The target is a response regulator receiver domain-containing protein from Ekhidna.

Target sequence: MSESKPSLIYLDDEEINLILFREMFKNDFDIFTTTSPHDAIDYVKSNNLDFILTDQLMPIMTGVEFLKELRDGEVAPDSMKVIISGFTQEGEVDSALETKLIDSFVSKPWSYQNLKELLLSRV

Starting antibody Fv: VH: EVQLVQSGAEVKKPGSSVKVSCKASGGDFRNNAISWVRQAPGQGLEWMGVILPVNGTTNYAQKFQGRVTITADESTSTAYMELSSLRSEDTAVYYCARRDFTLTSSALAYWGQGTLVTVSS VL: NFMLTQPHSVSESPGKTVTISCTRSSGNFWRYYVQWYQQRPGSAPTTVIREKNTRFSGVPDRFSGSIDSSSNSASLTISGLKTEDEADYYCQSLDSSSNRIVFGGGTKLTVL

Modelled complex:
């Protein structure tokens, strides 16, 4: 039963966001969370993931920059890539959608049901 | 509507402790982080720490590490901040502030009315 | 570790526009969320701007937030100033290295 849960990574530099995400979605996904984009890259290279979720604004690299690193390294080409952000007026994210670097952008505030349905419609 | 109601003003002697309460109504207490922020007379805002009621995780500002304890009681929807070894420099208004769980943890969406703590001999 | 520096005070006449700056001592400010709070005299703070430029519920359209990457600063802009805007304003960000909240020193806005 639990082995059928889709796999997901969530990258966000704010640990509190990671804790709350795990608590809300632990029954829906097999979840890995990290505050470190470098640890996220390593984890994605070593694990086959259905979903890659990232915040956009982070100190070491943006969500777009993180996903570009994965694409340039030919890592996880089949994973669904989603940026979650409270900031919606950024040309970097718009360009990422147009070039299909990301599959979806999710603005904050988000609902549990809507985010779950977005992700699970892919599976 | 989210409201944060704090306990009343306190007068304390140096070396003692104070425990300020913050009762939340409206919204989801379990899943919304509560921070404590103080303001000394004529001074700016100073963040003290945060608790996540869902699992009791805390993080404290370095200045207060070892003197501050933040707790939460889900059954009463109340957060508490206890500051020990009080000094005159701890005289301040103490605020609780609550995030919306779908925003960043740093966004303090709702604020309590403040609690004046006066430390004097 | 970083600091957020704000001017101590700014003043402007009713109906005019004022900009309050917030400068980060290190790191690229564009890579961080920035919040703005208003504190009227004798009152608790209230949230004005979250996450750079998003107005909090009930905040008038004349309040706006922005980031200027060339000066590595955040700004709160208030147009059509009203006497009720006279308050202290604080910027705030997260220190991701320690997962701790940092406030700017505050700016006193006087509306003359």
């Amino acid at each position: 039963m639990s082995e059928s849960k889709p796999s997901l990574i969530y990258l966000d530099d704010e640990e509190i966001n990671l804790i709350l995400f795990r608590e809300m979605f632990k029954n829906d996904f097999d979840i890995f969370t990290t505050t470190s984009p470098h640890d996220a890259i390593d984890y994605v290279k070593s694990n086959n993931l259905d979903f890659i979720l990232t915040d956009q604004l982070m100190p070491i690299m943006t969500g777009v920059e993180f996903l570009k690193e994965l694409r340039d390294g030919e890592v996880a080409p089949d994973s669904m890539k989603v940026i979650i952000s409270g900031f919606t007026q950024e040309g970097e994210v718009d360009s990422a959608l147009e070039t299909k670097l990301i599959d979806s952008f999710v603005s904050k505030p988000w609902s549990y049901q809507n985010l779950k349905e977005l992700l699970l419609s892919r599976v | 509507e989210v409201q944060l109601v704090q306990s009343g003003a306190e007068v304390k002697k140096p070396g003692s402790s104070v425990k300020v309460s913050c009762k939340a109504s409206g919204g989801d207490f379990r899943n919304n982080a509560i921070s404590w922020v103080r303001q000394a007379p004529g001074q700016g805002l100073e963040w003290m720490g945060v608790i996540l009621p869902v699992n009791g995780t805390t993080n404290y500002a370095q200045k207060f590490q070892g003197r501050v304890t933040i707790t939460a009681d889900e059954s009463t929807s109340t957060a508490y901040m206890e500051l020990s070894s009080l000094r005159s420099e701890d005289t301040a208004v103490y605020y609780c502030a609550r995030r919306d769980f779908t925003l960043t943890s740093s966004a303090l969406a709702y604020w309590g009315q403040g609690t004046l703590v006066t430390v004097s001999s | 570790n970083f600091m957020l520096t704000q001017p101590h005070s700014v003043s402007e006449s009713p109906g005019k526009t004022v900009t309050i700056s917030c400068t980060r001592s290190s790191g690229n400010f564009w890579r961080y969320y920035v919040q703005w709070y208003q504190q009227r005299p004798g009152s608790a703070p209230t949230t004005v701007i979250r996450e750079k430029n998003t107005r909090f519920s009930g905040v008038p359209d004349r309040f706006s937030g922005s980031i200027d990457s060339s000066s590595n600063s955040a700004s709160l802009t208030i147009s059509g100033l009203k006497t009720e805007d006279e308050a202290d304003y604080y910027c705030q960000s997260l220190d991701s290295s320690s997962n701790r909240i940092v406030f700017g020193g505050g700016t006193k806005l006087t509306v003359l």

All structures and binding outcomes here are computed rather than measured, so they may be mistaken.

## Candidate 1

The mutation is L to W at position H:52, where leucine rests against the target's I16 and I19. (H: and L: mark the antibody's heavy and light chains, target residues have no prefix, and each chain is numbered sequentially.)

I read this as a large predicted loss for binding. No reliable bound structure emerges, perhaps because tryptophan is too bulky to sit against this helix.

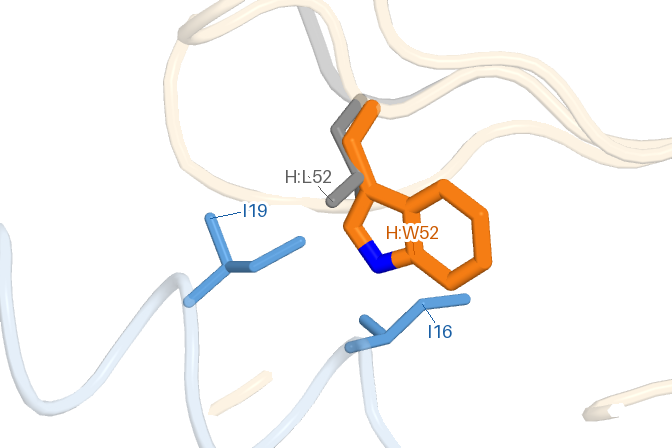
L to W at position H:52, overlaid on the parent's pose, with the old side chain gray, the new one orange and target residues I16 and I19 blue. Dashes in these pictures mark polar contacts in a single prediction; only those that persist from model to model count as bonds in the text.

## Candidate 2

This candidate pairs R to K at position H:30 with T to V at position H:57. The original residues only graze E23 and I19, respectively.

The predicted call is weaker binding than the parent, the best design so far. The complex is uncertain, and such faint contacts don't explain the loss.

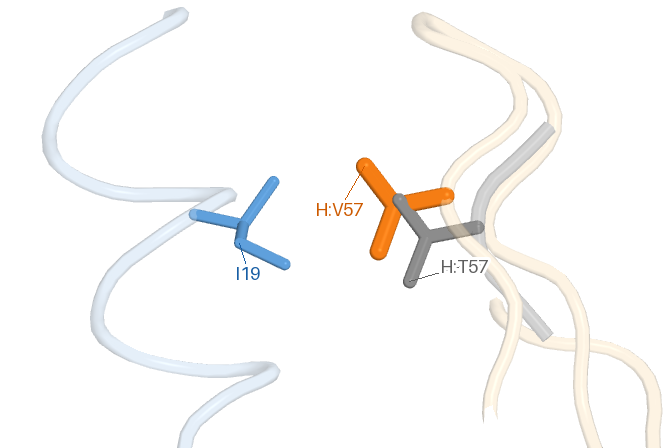
T to V at position H:57, beside I19.

## Candidate 3

S to R at position L:96 replaces a serine that hydrogen-bonds to D13.

In the parent, this seems unfavorable to predicted binding. The model cannot place the antibody reliably. Arginine may lack room here, despite the acidic neighbors.

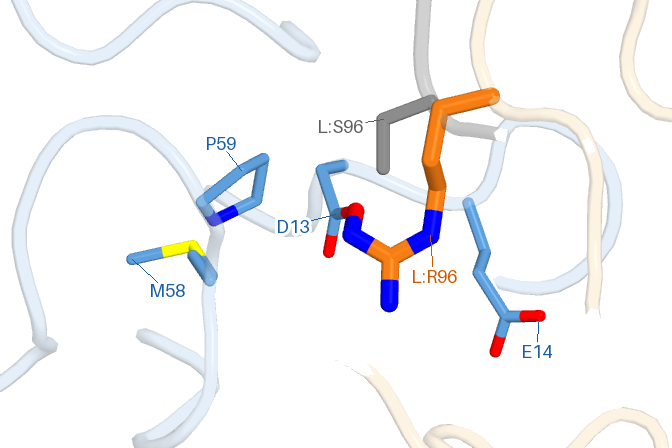
S to R at position L:96, near D13, E14, M58 and P59.

## Candidate 4

The mutations are T to L at position H:57, R to H at H:99, T to D at H:104 and R to I at L:31. Both threonines make only light contact. H:R99 touches I16 and hydrogen-bonds to N17, while L:R31 lies against P59 and pairs with E65.

With these changes, binding is expected to be badly compromised. No dependable pose results. Losing the arginines' polar contacts is a plausible cause.

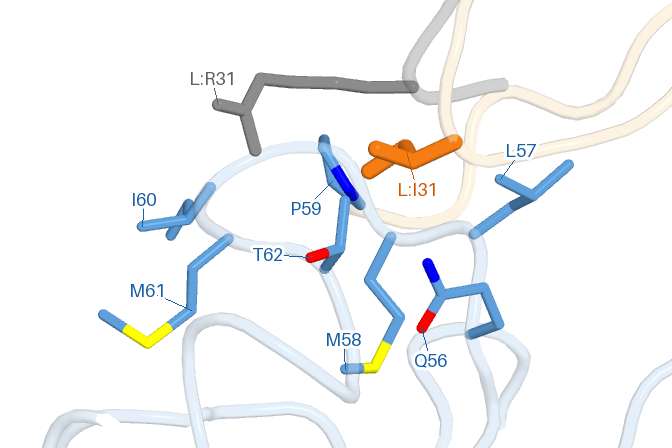
R to I at position L:31, overlaid on the parent's pose beside target residues Q56 through T62.

## Candidate 5

R to K at position H:99 comes with L to N at position H:103. The arginine contacts I16 and N17, and the leucine brushes N17 and K108.

Given this pair, the antibody is predicted to bind far worse, and its placement is unclear. Lysine keeps the charge, so arginine's shape may matter, though H:N103 could also be responsible.

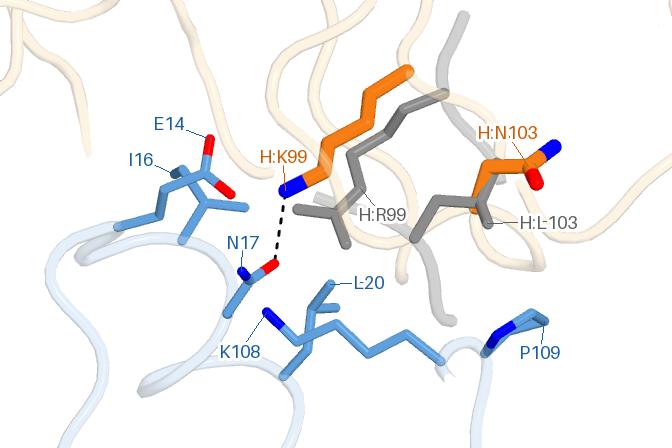
R to K at position H:99 and L to N at H:103, near I16, N17, K108 and P109.

## Candidate 6

This candidate combines N to F at position H:31, N to S at H:32, S to K at H:106 and L to R at L:94. In the parent, H:N31 grazes L20 and H:N32 has no lasting contact. H:S106 brushes E14, and L:L94 rests on it.

As I see it, this is a large predicted gain, and it becomes the parent. H:F31 packs against E23 and M24, and H:S32 skims L20. H:K106 forms salt bridges with E14 and D55, as L:R94 does with D13 and E14. Elsewhere, H:F101 gains N17 and F21, while L:S96 loses its bond to D13. Matching the acidic loops with positive charge probably helps, but no single mutation can take the credit.

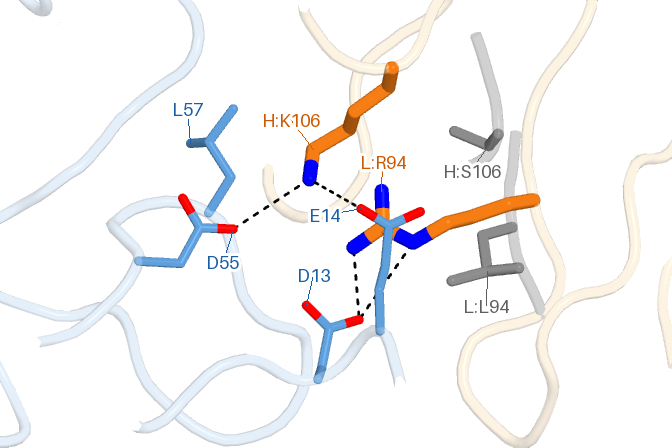
L to R at position L:94 and S to K at H:106, with D13, E14, D55 and L57.

## Candidate 7

W to K at position L:30 replaces a tryptophan that touched F87 in the starting design but has no stable contact in the parent.

The computed verdict is improved binding, and the mutation is kept. The lysine merely grazes L57, but H:K106 gains a salt bridge to D12 and L:Y33 a hydrogen bond to S85. The benefit may be indirect.

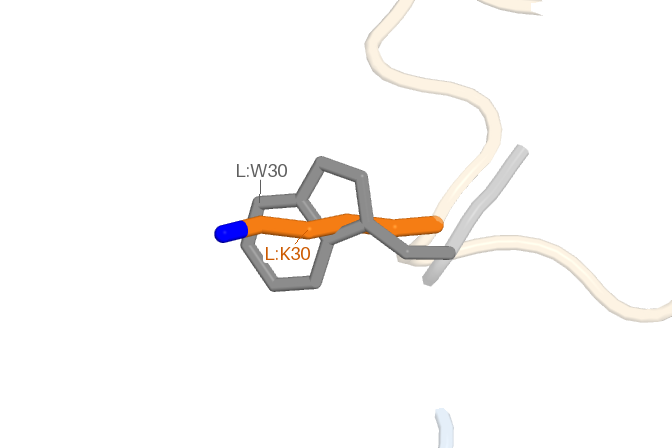
W to K at position L:30, with no target residue close enough to show.

## Candidate 8

S to H at position H:105 accompanies R to K at position L:94. The serine hydrogen-bonds to K108, and the arginine pairs with D13 and E14.

The pair appears favorable to modelled binding and is carried forward. H:H105 hydrogen-bonds to D12, N17, D55 and K108 and sits against D55 and G86. L:K94 keeps only the bridge to E14, while H:R99 loses its own bridge to E14 and lies near the positive K108. Histidine both donates and accepts hydrogen bonds, which may suit this polar pocket enough to offset those costs.

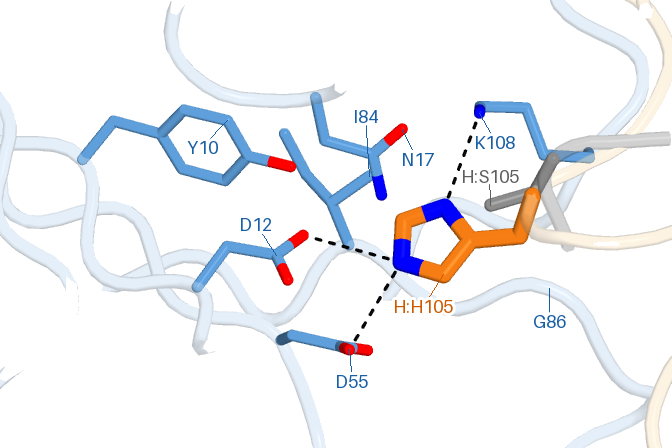
S to H at position H:105, among D12, N17, D55, G86 and K108.

## Candidate 9

The mutations are V to L at position H:54, T to R at H:102, Y to K at L:32 and R to Y at L:50. H:V54 touches E23, H:T102 meets M24 and W110, and L:Y32 lies on P59. The framework residue L:R50 hydrogen-bonds to the backbone of G86 and K108.

Were these made, predicted binding would suffer greatly. H:L54 and L:K32 keep their partners, but H:R102 loses M24 and a backbone bond to W110, and L:Y50 makes neither of arginine's bonds. The lost backbone bonds are a likely cause.

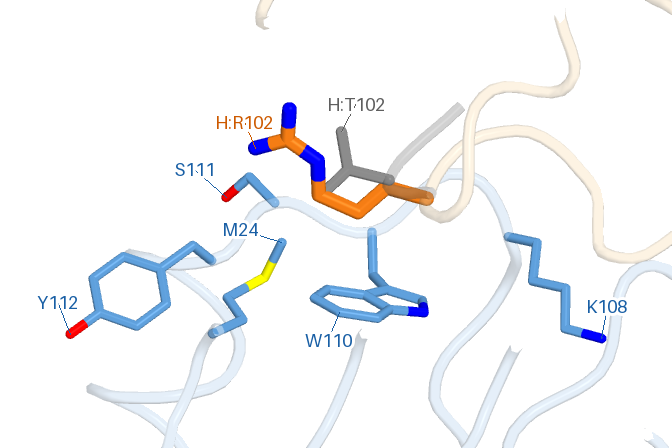
T to R at position H:102, near M24, K108 and W110.

## Candidate 10

L to N at position H:103 joins Y to L at position L:33. H:L103 rests on P109, while L:Y33 hydrogen-bonds to D55 and S85 and covers L57 and F87.

An antibody given both is expected to bind worse. H:N103 only skims the target, and L:L33 retains just L57. Losing tyrosine's hydroxyl and ring probably hurts, as may the looser fit at P109.

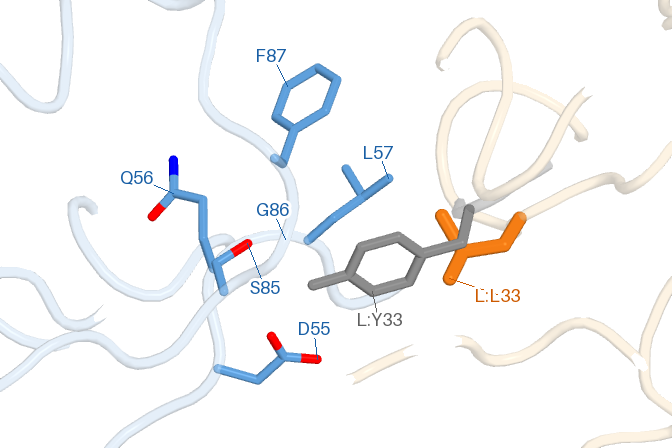
Y to L at position L:33, with D55, L57, S85 and F87.

## Candidate 11

T to K at position L:54 is paired with S to Y at position L:98. The threonine brushes G86, F87 and T88, and the serine has no regular partner.

To my eye, this is a predicted loss. L:K54 settles against F87, while L:Y98 finds no steady contact. H:H105 loses its bonds to D12 and N17, and H:K106 trades E14 for D55, suggesting a disturbed polar pocket.

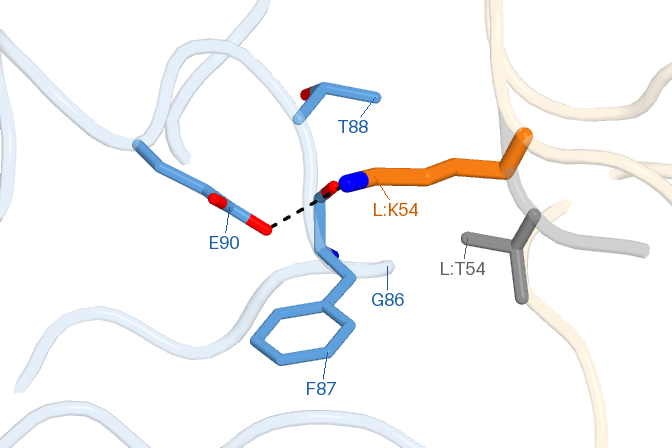
T to K at position L:54, beside G86, F87, T88 and E90.

## Candidate 12

R to V at position H:99 replaces an arginine that hydrogen-bonds to N17 but sits close to the like-charged K108.

The prediction is binding much weaker than the parent's. Valine makes no lasting contact, and H:F101 loses its hold on F21, M24 and K108. The arginine may help position the whole loop, which would also fit candidates 4 and 5.

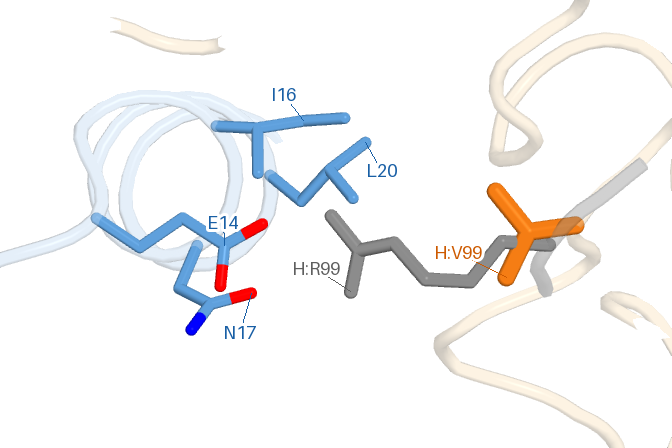
R to V at position H:99, with E14, I16, N17 and L20.

## Candidate 13

This candidate has F to W at position H:101, H to D at H:105, R to S at L:31 and R to D at L:50. H:F101 nestles among N17, L20, F21, M24 and W110, and H:H105 occupies the polar pocket. L:R31 holds P59, I60 and E65, while L:R50 bonds to G86 and K108.

In the model, the set looks strongly unfavorable to binding. H:W101 keeps the same partners. H:D105 pairs with K108 but sits near the negative D55, L:S31 retains only P59, and L:D50 loses contact. Repulsion and missing arginine bonds could both contribute.

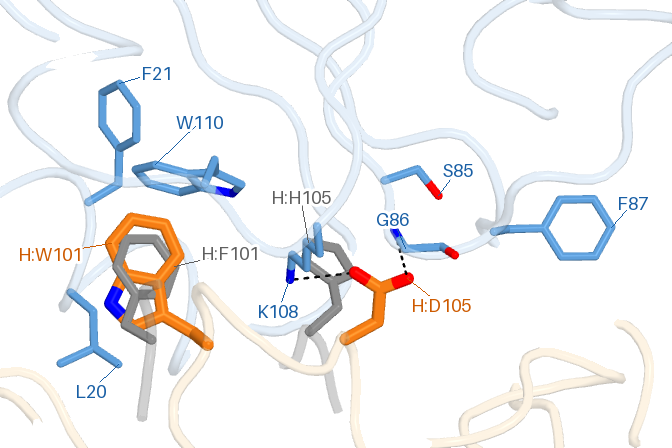
F to W at position H:101 and H to D at H:105, near L20, F21, G86, K108 and W110.

## Candidate 14

The mutations are F to M at position H:31, A to L at H:33, T to W at L:54 and S to N at L:96. H:F31 lies against E23 and M24. The others lightly touch I16, the loop around F87, and P59, respectively.

If these were made, modelled binding would drop sharply. H:M31 adds packing with L20, H:L33 with I16 and L:W54 with T88, while L:N96 stays peripheral. However, H:H105 loses its bonds to D12 and N17, so added bulk may be shifting the fit.

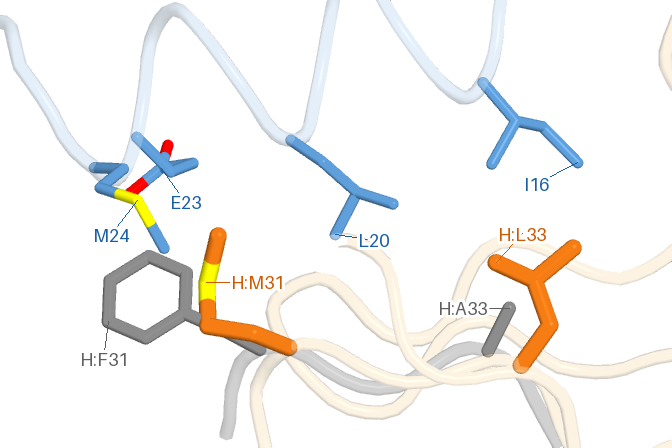
F to M at position H:31 and A to L at H:33, with I16, L20, E23 and M24.

## Candidate 15

F to T at position H:31 comes with R to Y at position L:50. The phenylalanine covers E23 and M24, and the arginine bonds to the backbone of G86 and K108.

Given both, the antibody is predicted to bind much worse. H:T31 only grazes L20, and L:Y50 has no stable partner. New contacts elsewhere, including a salt bridge from H:R30 to E23, apparently cannot compensate.

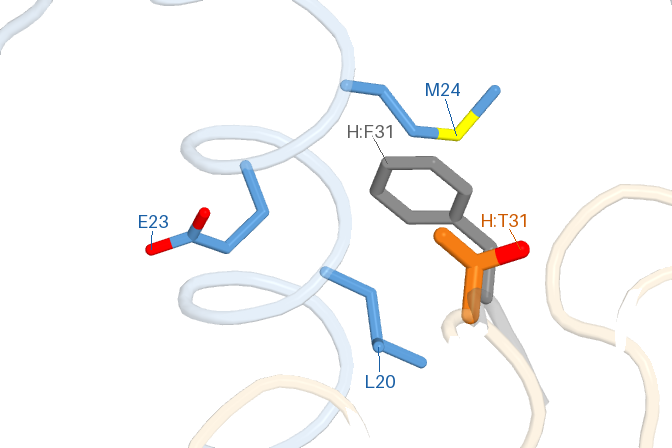
F to T at position H:31, beside L20, E23 and M24.

## Candidate 16

L to Y at position H:103 accompanies E to N at position L:51. The original residues rest on P109 and G86, respectively.

My reading is a predicted loss for binding. Both contacts survive, and L:N51 adds a hydrogen bond to the G86 backbone, so the contacts don't explain this result.

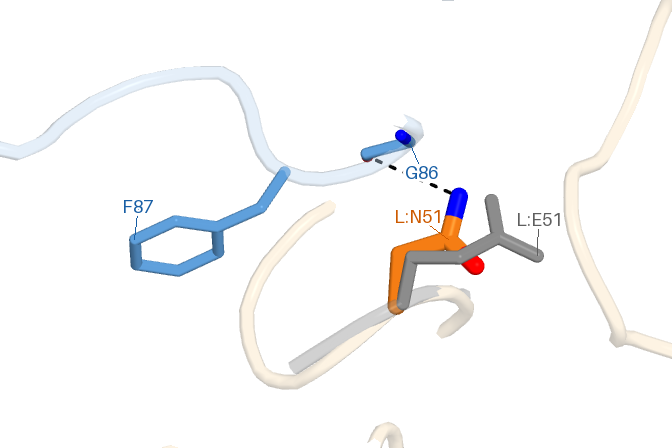
E to N at position L:51, with G86 and F87.

## What the target wants

Candidate 8 is the best overall, with predicted binding far better than the start. It carries H:F31, H:S32, H:H105, H:K106, L:K30 and L:K94.

Final sequence: VH: EVQLVQSGAEVKKPGSSVKVSCKASGGDFRFSAISWVRQAPGQGLEWMGVILPVNGTTNYAQKFQGRVTITADESTSTAYMELSSLRSEDTAVYYCARRDFTLTHKALAYWGQGTLVTVSS VL: NFMLTQPHSVSESPGKTVTISCTRSSGNFKRYYVQWYQQRPGSAPTTVIREKNTRFSGVPDRFSGSIDSSSNSASLTISGLKTEDEADYYCQSKDSSSNRIVFGGGTKLTVL

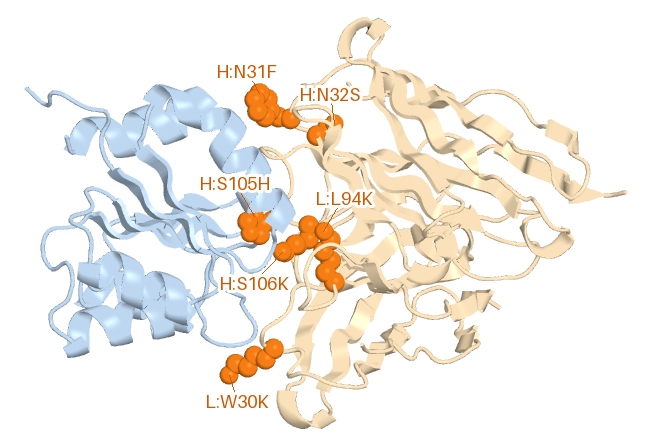
The final complex, with the target pale blue, the antibody pale orange and side chains that differ from the start as orange spheres.

The predictions favor positive side chains at H:106 and L:94, facing the acidic loop around E14, and histidine at H:105 among D12, N17, D55 and K108. Along the helix from I16 to M24, they favor hydrophobic residues: phenylalanine at H:31 and H:101, and the smaller H:V50, H:L52 and H:V54.

They also favor keeping H:R99 at N17, the backbone bonds from its loop to K108 and W110, and L:Y33 at D55 and S85. Arginines suit L:31, facing E65, and L:50, facing the target's backbone. Lysine is preferred to tryptophan at L:30. Most of these preferences come from grouped mutations, so individual contributions remain uncertain.

The clearest things to avoid, each predicted to weaken binding on its own, are tryptophan at H:52, valine at H:99 and arginine at L:96. Negative charge beside D55 also looks risky, as does extra packing that comes at the cost of the hydrogen bonds around H:105.